Scientist: The target is the flagellar FliJ protein from Rhodanobacteraceae.

Target sequence: MPSRADRLQPVVDLAAEKAEDATRALAAQQRALADAERQLTELRRYRNEYAEMPSGIGVSALLNRQQFLQKIDVAIVQQLGEVQRRERALDRARKDWTDARGRAKALDTVTTRYREQERKTQDRREQEQADERSQYRRPPRSEG

Starting minibinder sequence: MSEALRREIRRFAAALRAVLRASARSDDGDRPSQISELVDIGYSFIAEIEPYLSDSDREIAISVLRSVLESA

The predicted pose of the binder on its target:
């Protein structure tokens, strides 16, 4: 008959796998947020550079520059939305990671306790069998 | 002057790439129109600078800008 720990082991293994998945998902969202923030910083830098660029070099199309500045401003608004989406995704991934890690740890603790109880029970049974053998002795058998 | 123009072309290409990347990721219903307008701005920039470039600078500069526009 499988022990309680043996019956739980597949659940423990699945919880550990889920915790590993949650760890990878958290790291991916941390990278995604950092990338989104970097892109926002770049857009703001380009916006400032274009707003302060002197007219009068060979590319002095004032209308073209004004249109591009408007496009950069739209892109900045869009990128702010992306940063906010990445922040919310990171918060969710952090919560999922905390939950998955907590479940995996709880199951590992329970299984470890069951394994210790099983070991103590087996040690007691083995001692009892040894005691029974010392109380009963048979003459050596002839080969046979 | 030639060096200053090259620097300006590189700056524009980098900025255009960044704006196109942000527009391409948007769920805005205007996305195809916004990308088309950005492509038009890019080709207008090429047309405006072309007369001021040497033959070798022209090929390099136009190739860089066209690469950005075609990846959009």
């Amino acid at each position: 008959m499988p022990s309680r720990a043996d019956r739980l082991q597949p659940v423990v293994d699945l919880a550990a796998e889920k915790a590993e998945d949650a760890t990878r998902a958290l790291a991916a969202q941390q990278r995604a947020l950092a990338d989104a923030e970097r892109q926002l910083t770049e857009l703001r830098r380009y916006r400032n550079e274009y707003a302060e660029m002197p007219s009068g070099i060979g590319v002095s199309a004032l209308l073209n520059r004004q249109q591009f500045l408007q496009k950069i401003d739209v892109a900045i608004v869009q990128q702010l939305g992306e940063v906010q989406r990445r922040e919310r995704a990171l918060d969710r991934a952090r919560k999922d990671w905390t939950d998955a890690r907590g479940r995996a740890k709880a199951l590992d603790t329970v299984t470890t306790r069951y394994r210790e109880q099983e070991r103590k029970t087996q040690d007691r049974r083995e001692q009892e069998q040894a005691d029974e053998r010392s109380q009963y002795r048979r003459p050596p058998r002839s080969e046979g | 002057m030639s060096e200053a123009l090259r620097r300006e072309i590189r700056r524009f290409a980098a900025a255009l790439r960044a704006v196109l990347r942000a527009s391409a990721r948007s769920d805005d219903g205007d996305r195809p129109s916004q990308i088309s307008e950005l492509v038009d701005i890019g080709y207008s920039f090429i047309a405006e600078i072309e007369p001021y470039l040497s033959d070798s600078d022209r090929e390099i500069a136009i190739s860089v800008l066209r690469s950005v526009l075609e990846s959009a």

Colleague: All the structures and binding effects discussed here are computed predictions rather than measurements.

Scientist: What does Q34N do in the first trial?

Colleague: It is predicted to be helpful. On the binder's second helix, Gln34 hydrogen-bonds to target Gln78, whereas Asn34 bonds to target Lys71. The same amide on a shorter side chain may simply be better placed. This design becomes the current lead, and Q34N carries forward.

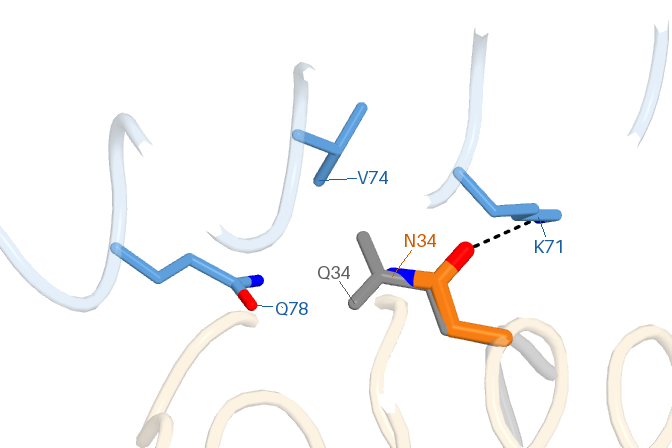
Q34N is shown near target Lys71, Val74 and Gln78, with the old side chain gray, the new one orange and target residues blue. Each close-up shows one of several predicted models, with close polar atoms joined by dashes; the text follows the consensus of the predictions, so the two can differ.

Scientist: What about adding A15Y and L38A?

Colleague: The pair is predicted to bind much worse than the current lead, with no reliable placement on the target. Binder Ala15, on the first helix, sits against target Tyr46 and Phe68, and binder Leu38 against target Lys71. Tyrosine may crowd one spot while alanine leaves a gap at the other, but their effects can't be separated.

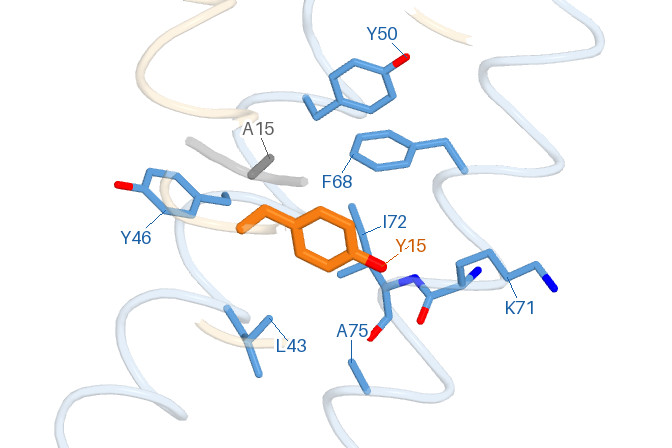
A15Y is shown among target Tyr46, Tyr50 and Phe68.

Scientist: How do R25G and I41N fare?

Colleague: They are predicted to be very damaging. In the current lead, binder Arg25 hydrogen-bonds to target Gln39 and Gln79, while binder Ile41 lies against target Gln67 and Phe68. The variant has no convincing bound arrangement, perhaps because glycine removes those bonds and asparagine makes a greasy contact polar.

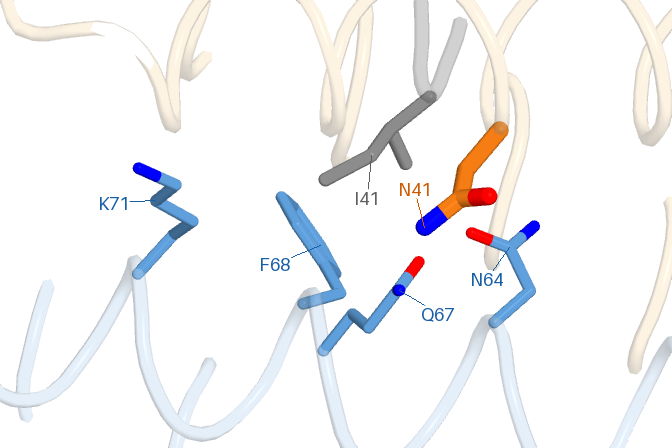
I41N is overlaid on the earlier design's pose, near target Gln67 and Phe68.

Scientist: And V19W with E37Y?

Colleague: Much worse binding is predicted, and the docking becomes uncertain. Binder Val19 nestles among target Phe68, Lys71, Ile72 and Ala75, where tryptophan is probably too large. Tyrosine also cannot keep binder Glu37's salt bridge to target Lys71. Either change could be responsible.

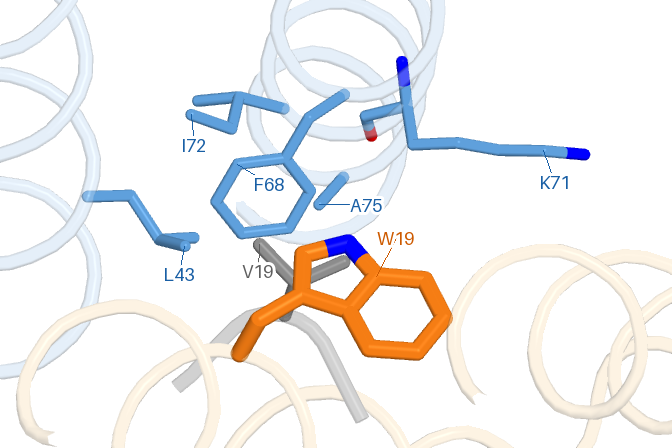
V19W is overlaid on the earlier pose, among target Phe68, Lys71, Ile72 and Ala75.

Scientist: What happens with F12Y and R25K?

Colleague: Together they are predicted to be very harmful. Binder Phe12 rests against target Tyr50 and Phe68, where an added hydroxyl may not fit. Lysine keeps binder Arg25's charge but lacks its branched, hydrogen-bonding tip. With no trustworthy model of the complex, both explanations are tentative.

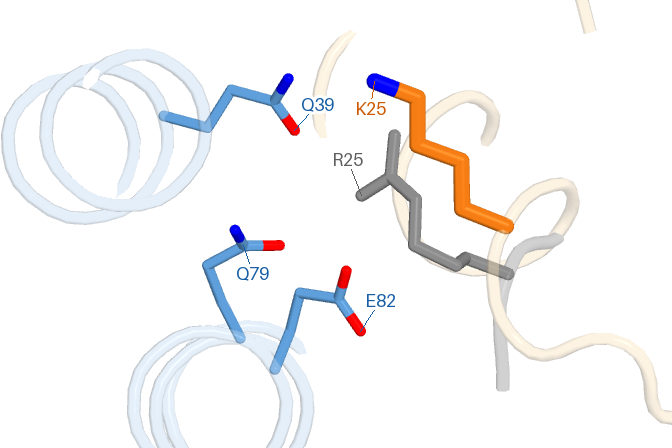
R25K is superimposed on the earlier pose, beside target Gln39, Gln79 and Glu82.

Scientist: What does L5I do?

Colleague: It is predicted to bind worse. Neither side chain at this first-helix position touches the target consistently. Elsewhere, binder Arg21 gains a contact with target Gln39, and binder Glu48 loses its hydrogen bond to target Ser60. The effect may be indirect, since local contacts don't explain it.

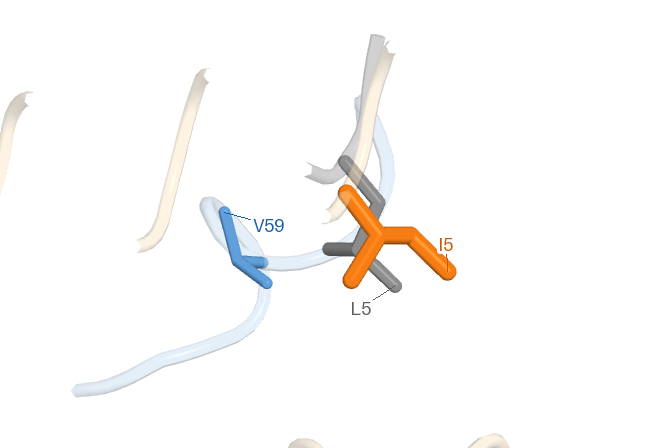
L5I is shown with target Val59.

Scientist: How about R21Q?

Colleague: That mutation is predicted to be highly damaging, leaving the binder's position unresolved. Binder Arg21, on the first helix, forms a salt bridge with target Glu42. Glutamine is polar but uncharged, which suggests that the charge pairing matters.

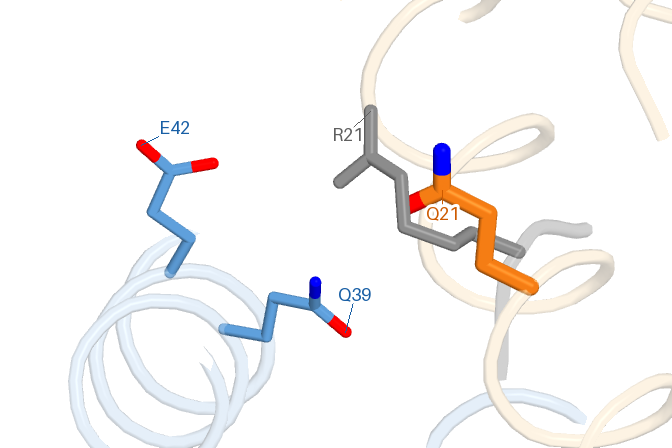
R21Q is shown beside target Gln39 and Glu42.

Scientist: And F12M alone?

Colleague: It is predicted to bind far worse, and no dependable complex emerges. Methionine is hydrophobic, but it may replace binder Phe12's broad contact with target Tyr50 and Phe68 poorly. Greasiness alone seems insufficient here.

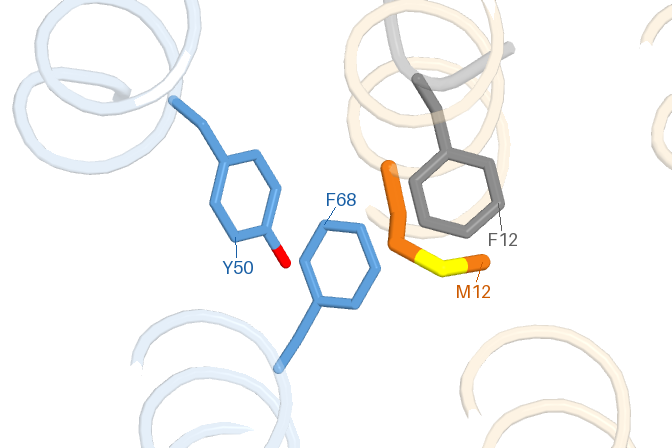
F12M is shown with target Tyr50 and Phe68.

Scientist: What if F12Y comes with R25M?

Colleague: This pair is predicted to be very harmful too, with no clear binding geometry. Methionine cannot reproduce binder Arg25's hydrogen bonds to target Gln39 and Gln79. Both trials containing F12Y also change binder position 25, so the tyrosine can't be singled out.

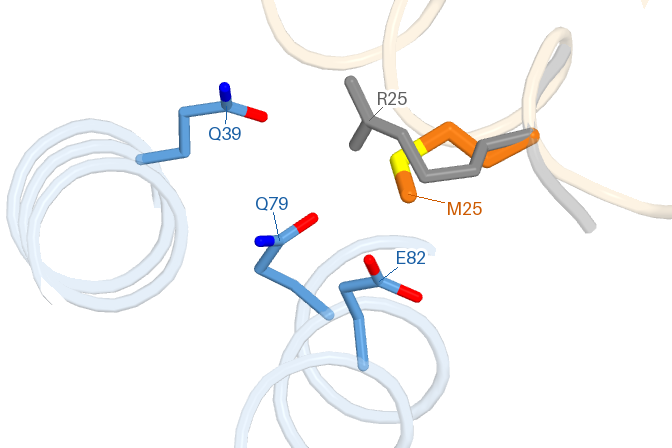
R25M is overlaid on the earlier pose, near target Gln39, Gln79 and Glu82.

Scientist: Where does L16P leave the design?

Colleague: It is predicted to bind much worse. Binder Leu16 touches target Phe68 from within the first helix. Proline lacks the backbone hydrogen that a helix uses for bonding, so it probably distorts this stretch, and the variant can't be placed reliably.

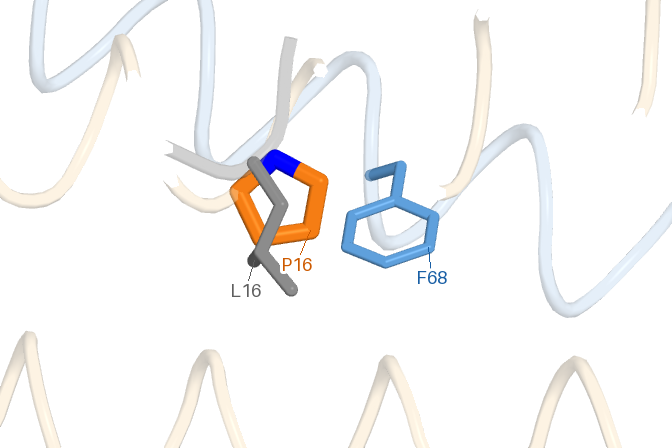
L16P is shown beside target Phe68.

Scientist: What about R25A with I41V?

Colleague: The combination is predicted to be severely damaging, and its docking is unclear. Alanine removes binder Arg25's hydrogen bonds and its reach toward target Glu82. Valine trims binder Ile41 where it meets target Gln67 and Phe68. Either loss could matter.

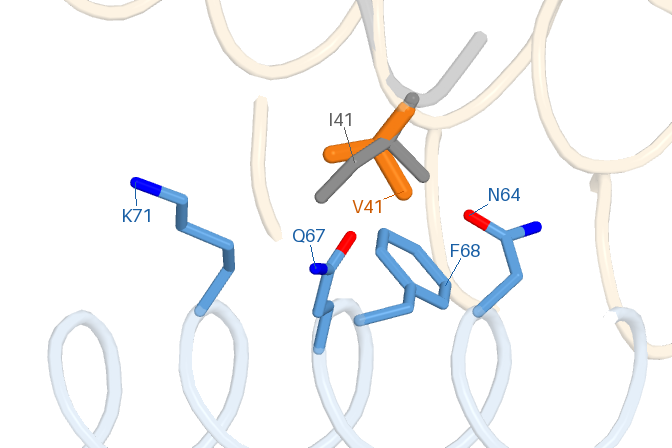
I41V is shown among target Asn64, Gln67, Phe68 and Lys71.

Scientist: And V19E?

Colleague: Far worse binding is predicted, without a credible bound structure. Binder Val19 occupies a largely nonpolar patch around target Phe68, Ile72 and Ala75. Burying a carboxylate there is likely costly, even with target Lys71 nearby.

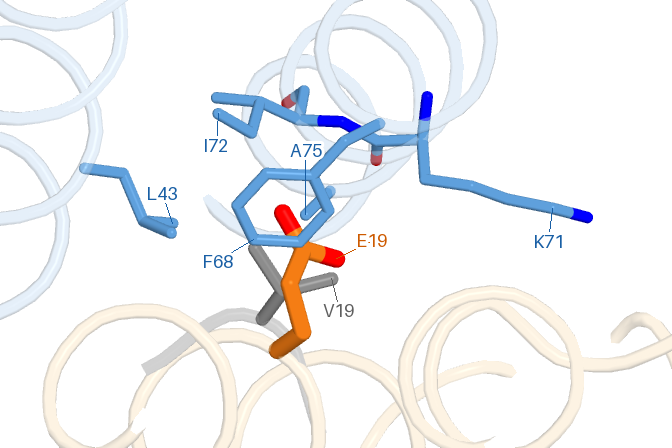
V19E is superimposed on the earlier pose, among target Phe68, Lys71, Ile72 and Ala75.

Scientist: How do F12Q and S26R turn out?

Colleague: They are predicted to be very harmful. Glutamine may cover target Tyr50 and Phe68 less well than binder Phe12 does. Arginine adds bulk and charge where Ser26, in the binder's loop, touches target Gln78. The new contacts are too uncertain to assign blame.

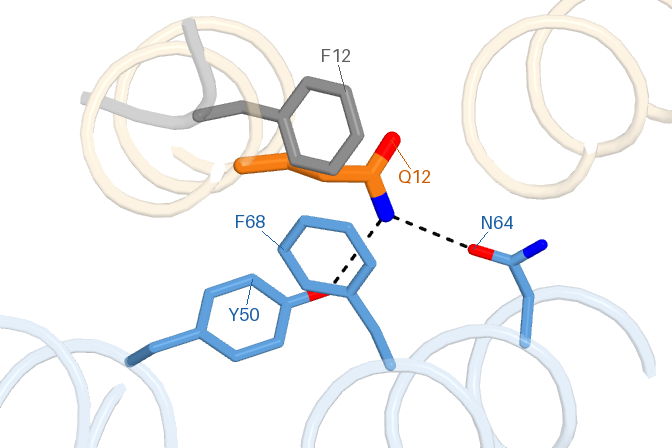
F12Q is shown near target Tyr50, Asn64 and Phe68.

Scientist: What comes of A15V and E48Y?

Colleague: That design is predicted to bind much worse and finds no settled position. Valine may be too bulky for binder Ala15's place against target Tyr46 and Phe68, and it favors helices less. On the second helix, tyrosine may disrupt binder Glu48's hydrogen bond to target Ser60.

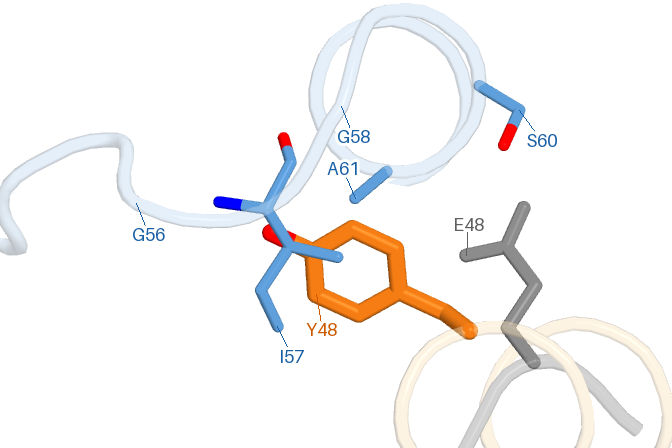
E48Y is overlaid on the earlier pose, near target Ile57, Ser60 and Ala61.

Scientist: And R11M with L38F?

Colleague: They are predicted to be tolerated, with binding about unchanged. Binder Arg11 only grazes target Glu49 and Met53, while methionine settles against both. Binder Phe38 keeps leucine's contact with target Lys71 and adds target Phe68 and Ile72. Binder Glu8 gains a salt bridge to target Arg65 and a hydrogen bond to target Gly56's backbone. However, binder Val19 trades target Phe68, Lys71 and Ala75 for Leu43. The gains and losses may cancel, and the current lead stays.

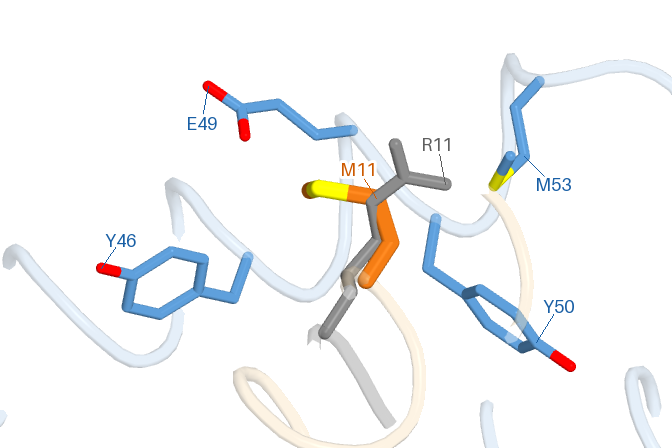
R11M is shown with target Tyr46, Glu49, Tyr50 and Met53.

Scientist: What do S26D and D28Q do in the binder's loop?

Colleague: They are predicted to be strongly damaging. Binder Asp26 touches target Gln78 as serine does, but binder Gln28 loses aspartate's faint contact with it. Binder Glu48's hydrogen bond to target Ser60 also disappears. These modest changes don't readily explain so large an effect.

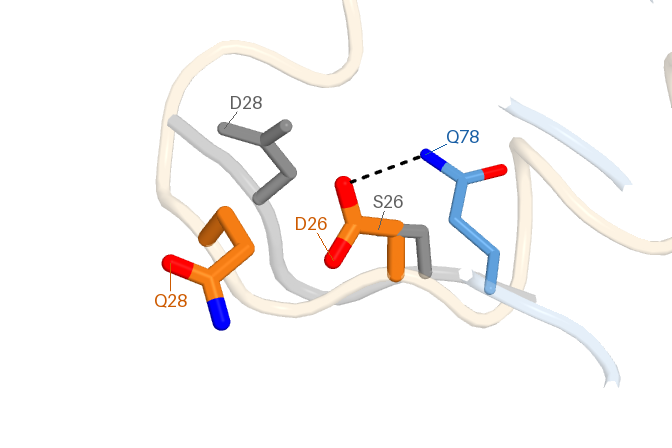
S26D and D28Q are shown with target Gln78.

Scientist: How does A18R fare?

Colleague: It is predicted to bind far worse, with no well-defined complex. Binder Ala18 lies against target Tyr46, and a long, charged side chain probably keeps the first helix from approaching as closely.

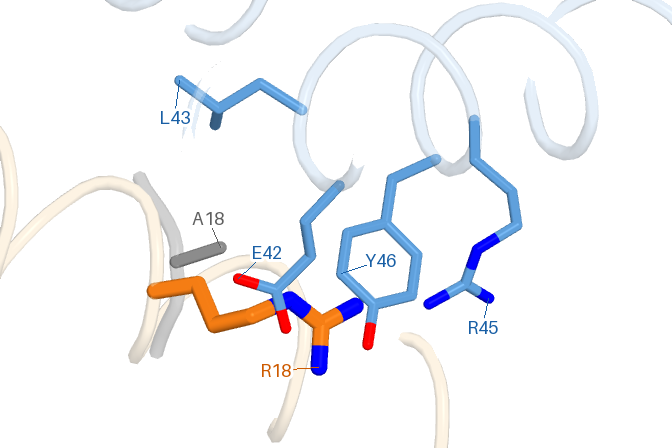
A18R is superimposed on the earlier pose, near target Glu42, Leu43, Arg45 and Tyr46.

Scientist: What about R11I with F12R?

Colleague: This pair is predicted to be advantageous. Where binder Arg11 makes only glancing contact, Ile11 lies against target Glu49, Tyr50 and Met53. Binder Arg12 keeps phenylalanine's contacts with target Tyr50 and Phe68 and adds hydrogen bonds to target Tyr50 and Asn64. Its long chain and flat tip may let it both cover rings and reach polar partners, though neither mutation is tested alone.

Nearby, binder Arg7, Glu8 and Val19 gain contacts with target Met53, Tyr50 and Leu43, respectively. Binder Ala15 loses target Tyr46, and binder Leu16 and Val19 lose target Phe68. Both mutations join Q34N in the current lead.

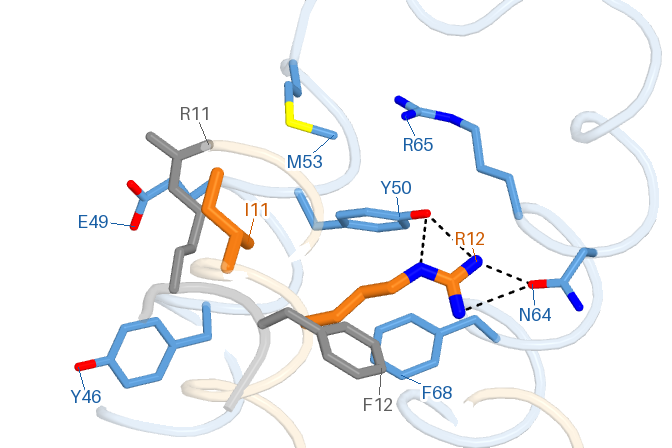
F12R and R11I are shown among target Glu49, Tyr50, Met53, Asn64 and Phe68.

Scientist: And A15P on that design?

Colleague: It is predicted to be very harmful, so the current lead stands. Binder Ala15 touches target Phe68 from the middle of the first helix. Proline probably bends or loosens that helix, and the variant's placement is unreliable.

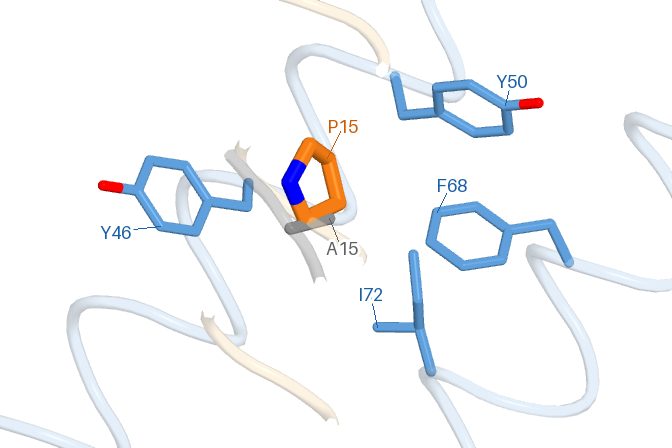
A15P is shown near target Tyr46, Tyr50, Phe68 and Ile72.

Scientist: Which design is best overall?

Colleague: The one carrying R11I, F12R and Q34N. It is predicted to bind far better than the starting design, and its interface is modelled with confidence.

Final sequence: MSEALRREIRIRAAALRAVLRASARSDDGDRPSNISELVDIGYSFIAEIEPYLSDSDREIAISVLRSVLESA

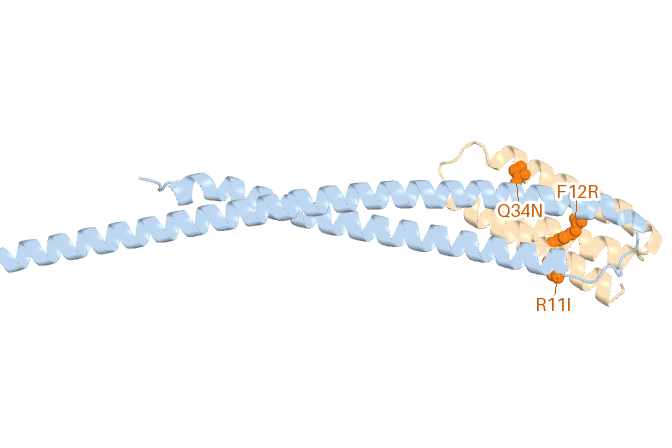
The final complex is shown with the target pale blue, the binder pale orange and the side chains changed by R11I, F12R and Q34N as orange spheres.

Scientist: So what does this target want from a binder?

Colleague: The predictions favor a first helix fitted closely to target Tyr46, Tyr50, Met53 and Phe68. On the binder, that means nonpolar Ile11 paired with hydrogen-bonding Arg12, small residues at 15 and 18, and a compact hydrophobic one at 19. From the second helix, binder Leu38 and Ile41 give target Phe68 further nonpolar cover.

Around that core, they favor polar partners: a short amide at binder position 34 and an acid at 37 for target Lys71, and arginine at binder position 21 for target Glu42. In the final model, binder Arg25 and Asp28 also form salt bridges with target Asp35 and Arg85, respectively, though no trial isolates their value or that of binder Glu37.

They argue against proline within the binder's first helix, a long charged residue at 18, a negative charge at 19, methionine at 12 and losing the charge at 21. Extra bulk at 15 or 19 also looks risky, although that evidence comes only from paired mutations.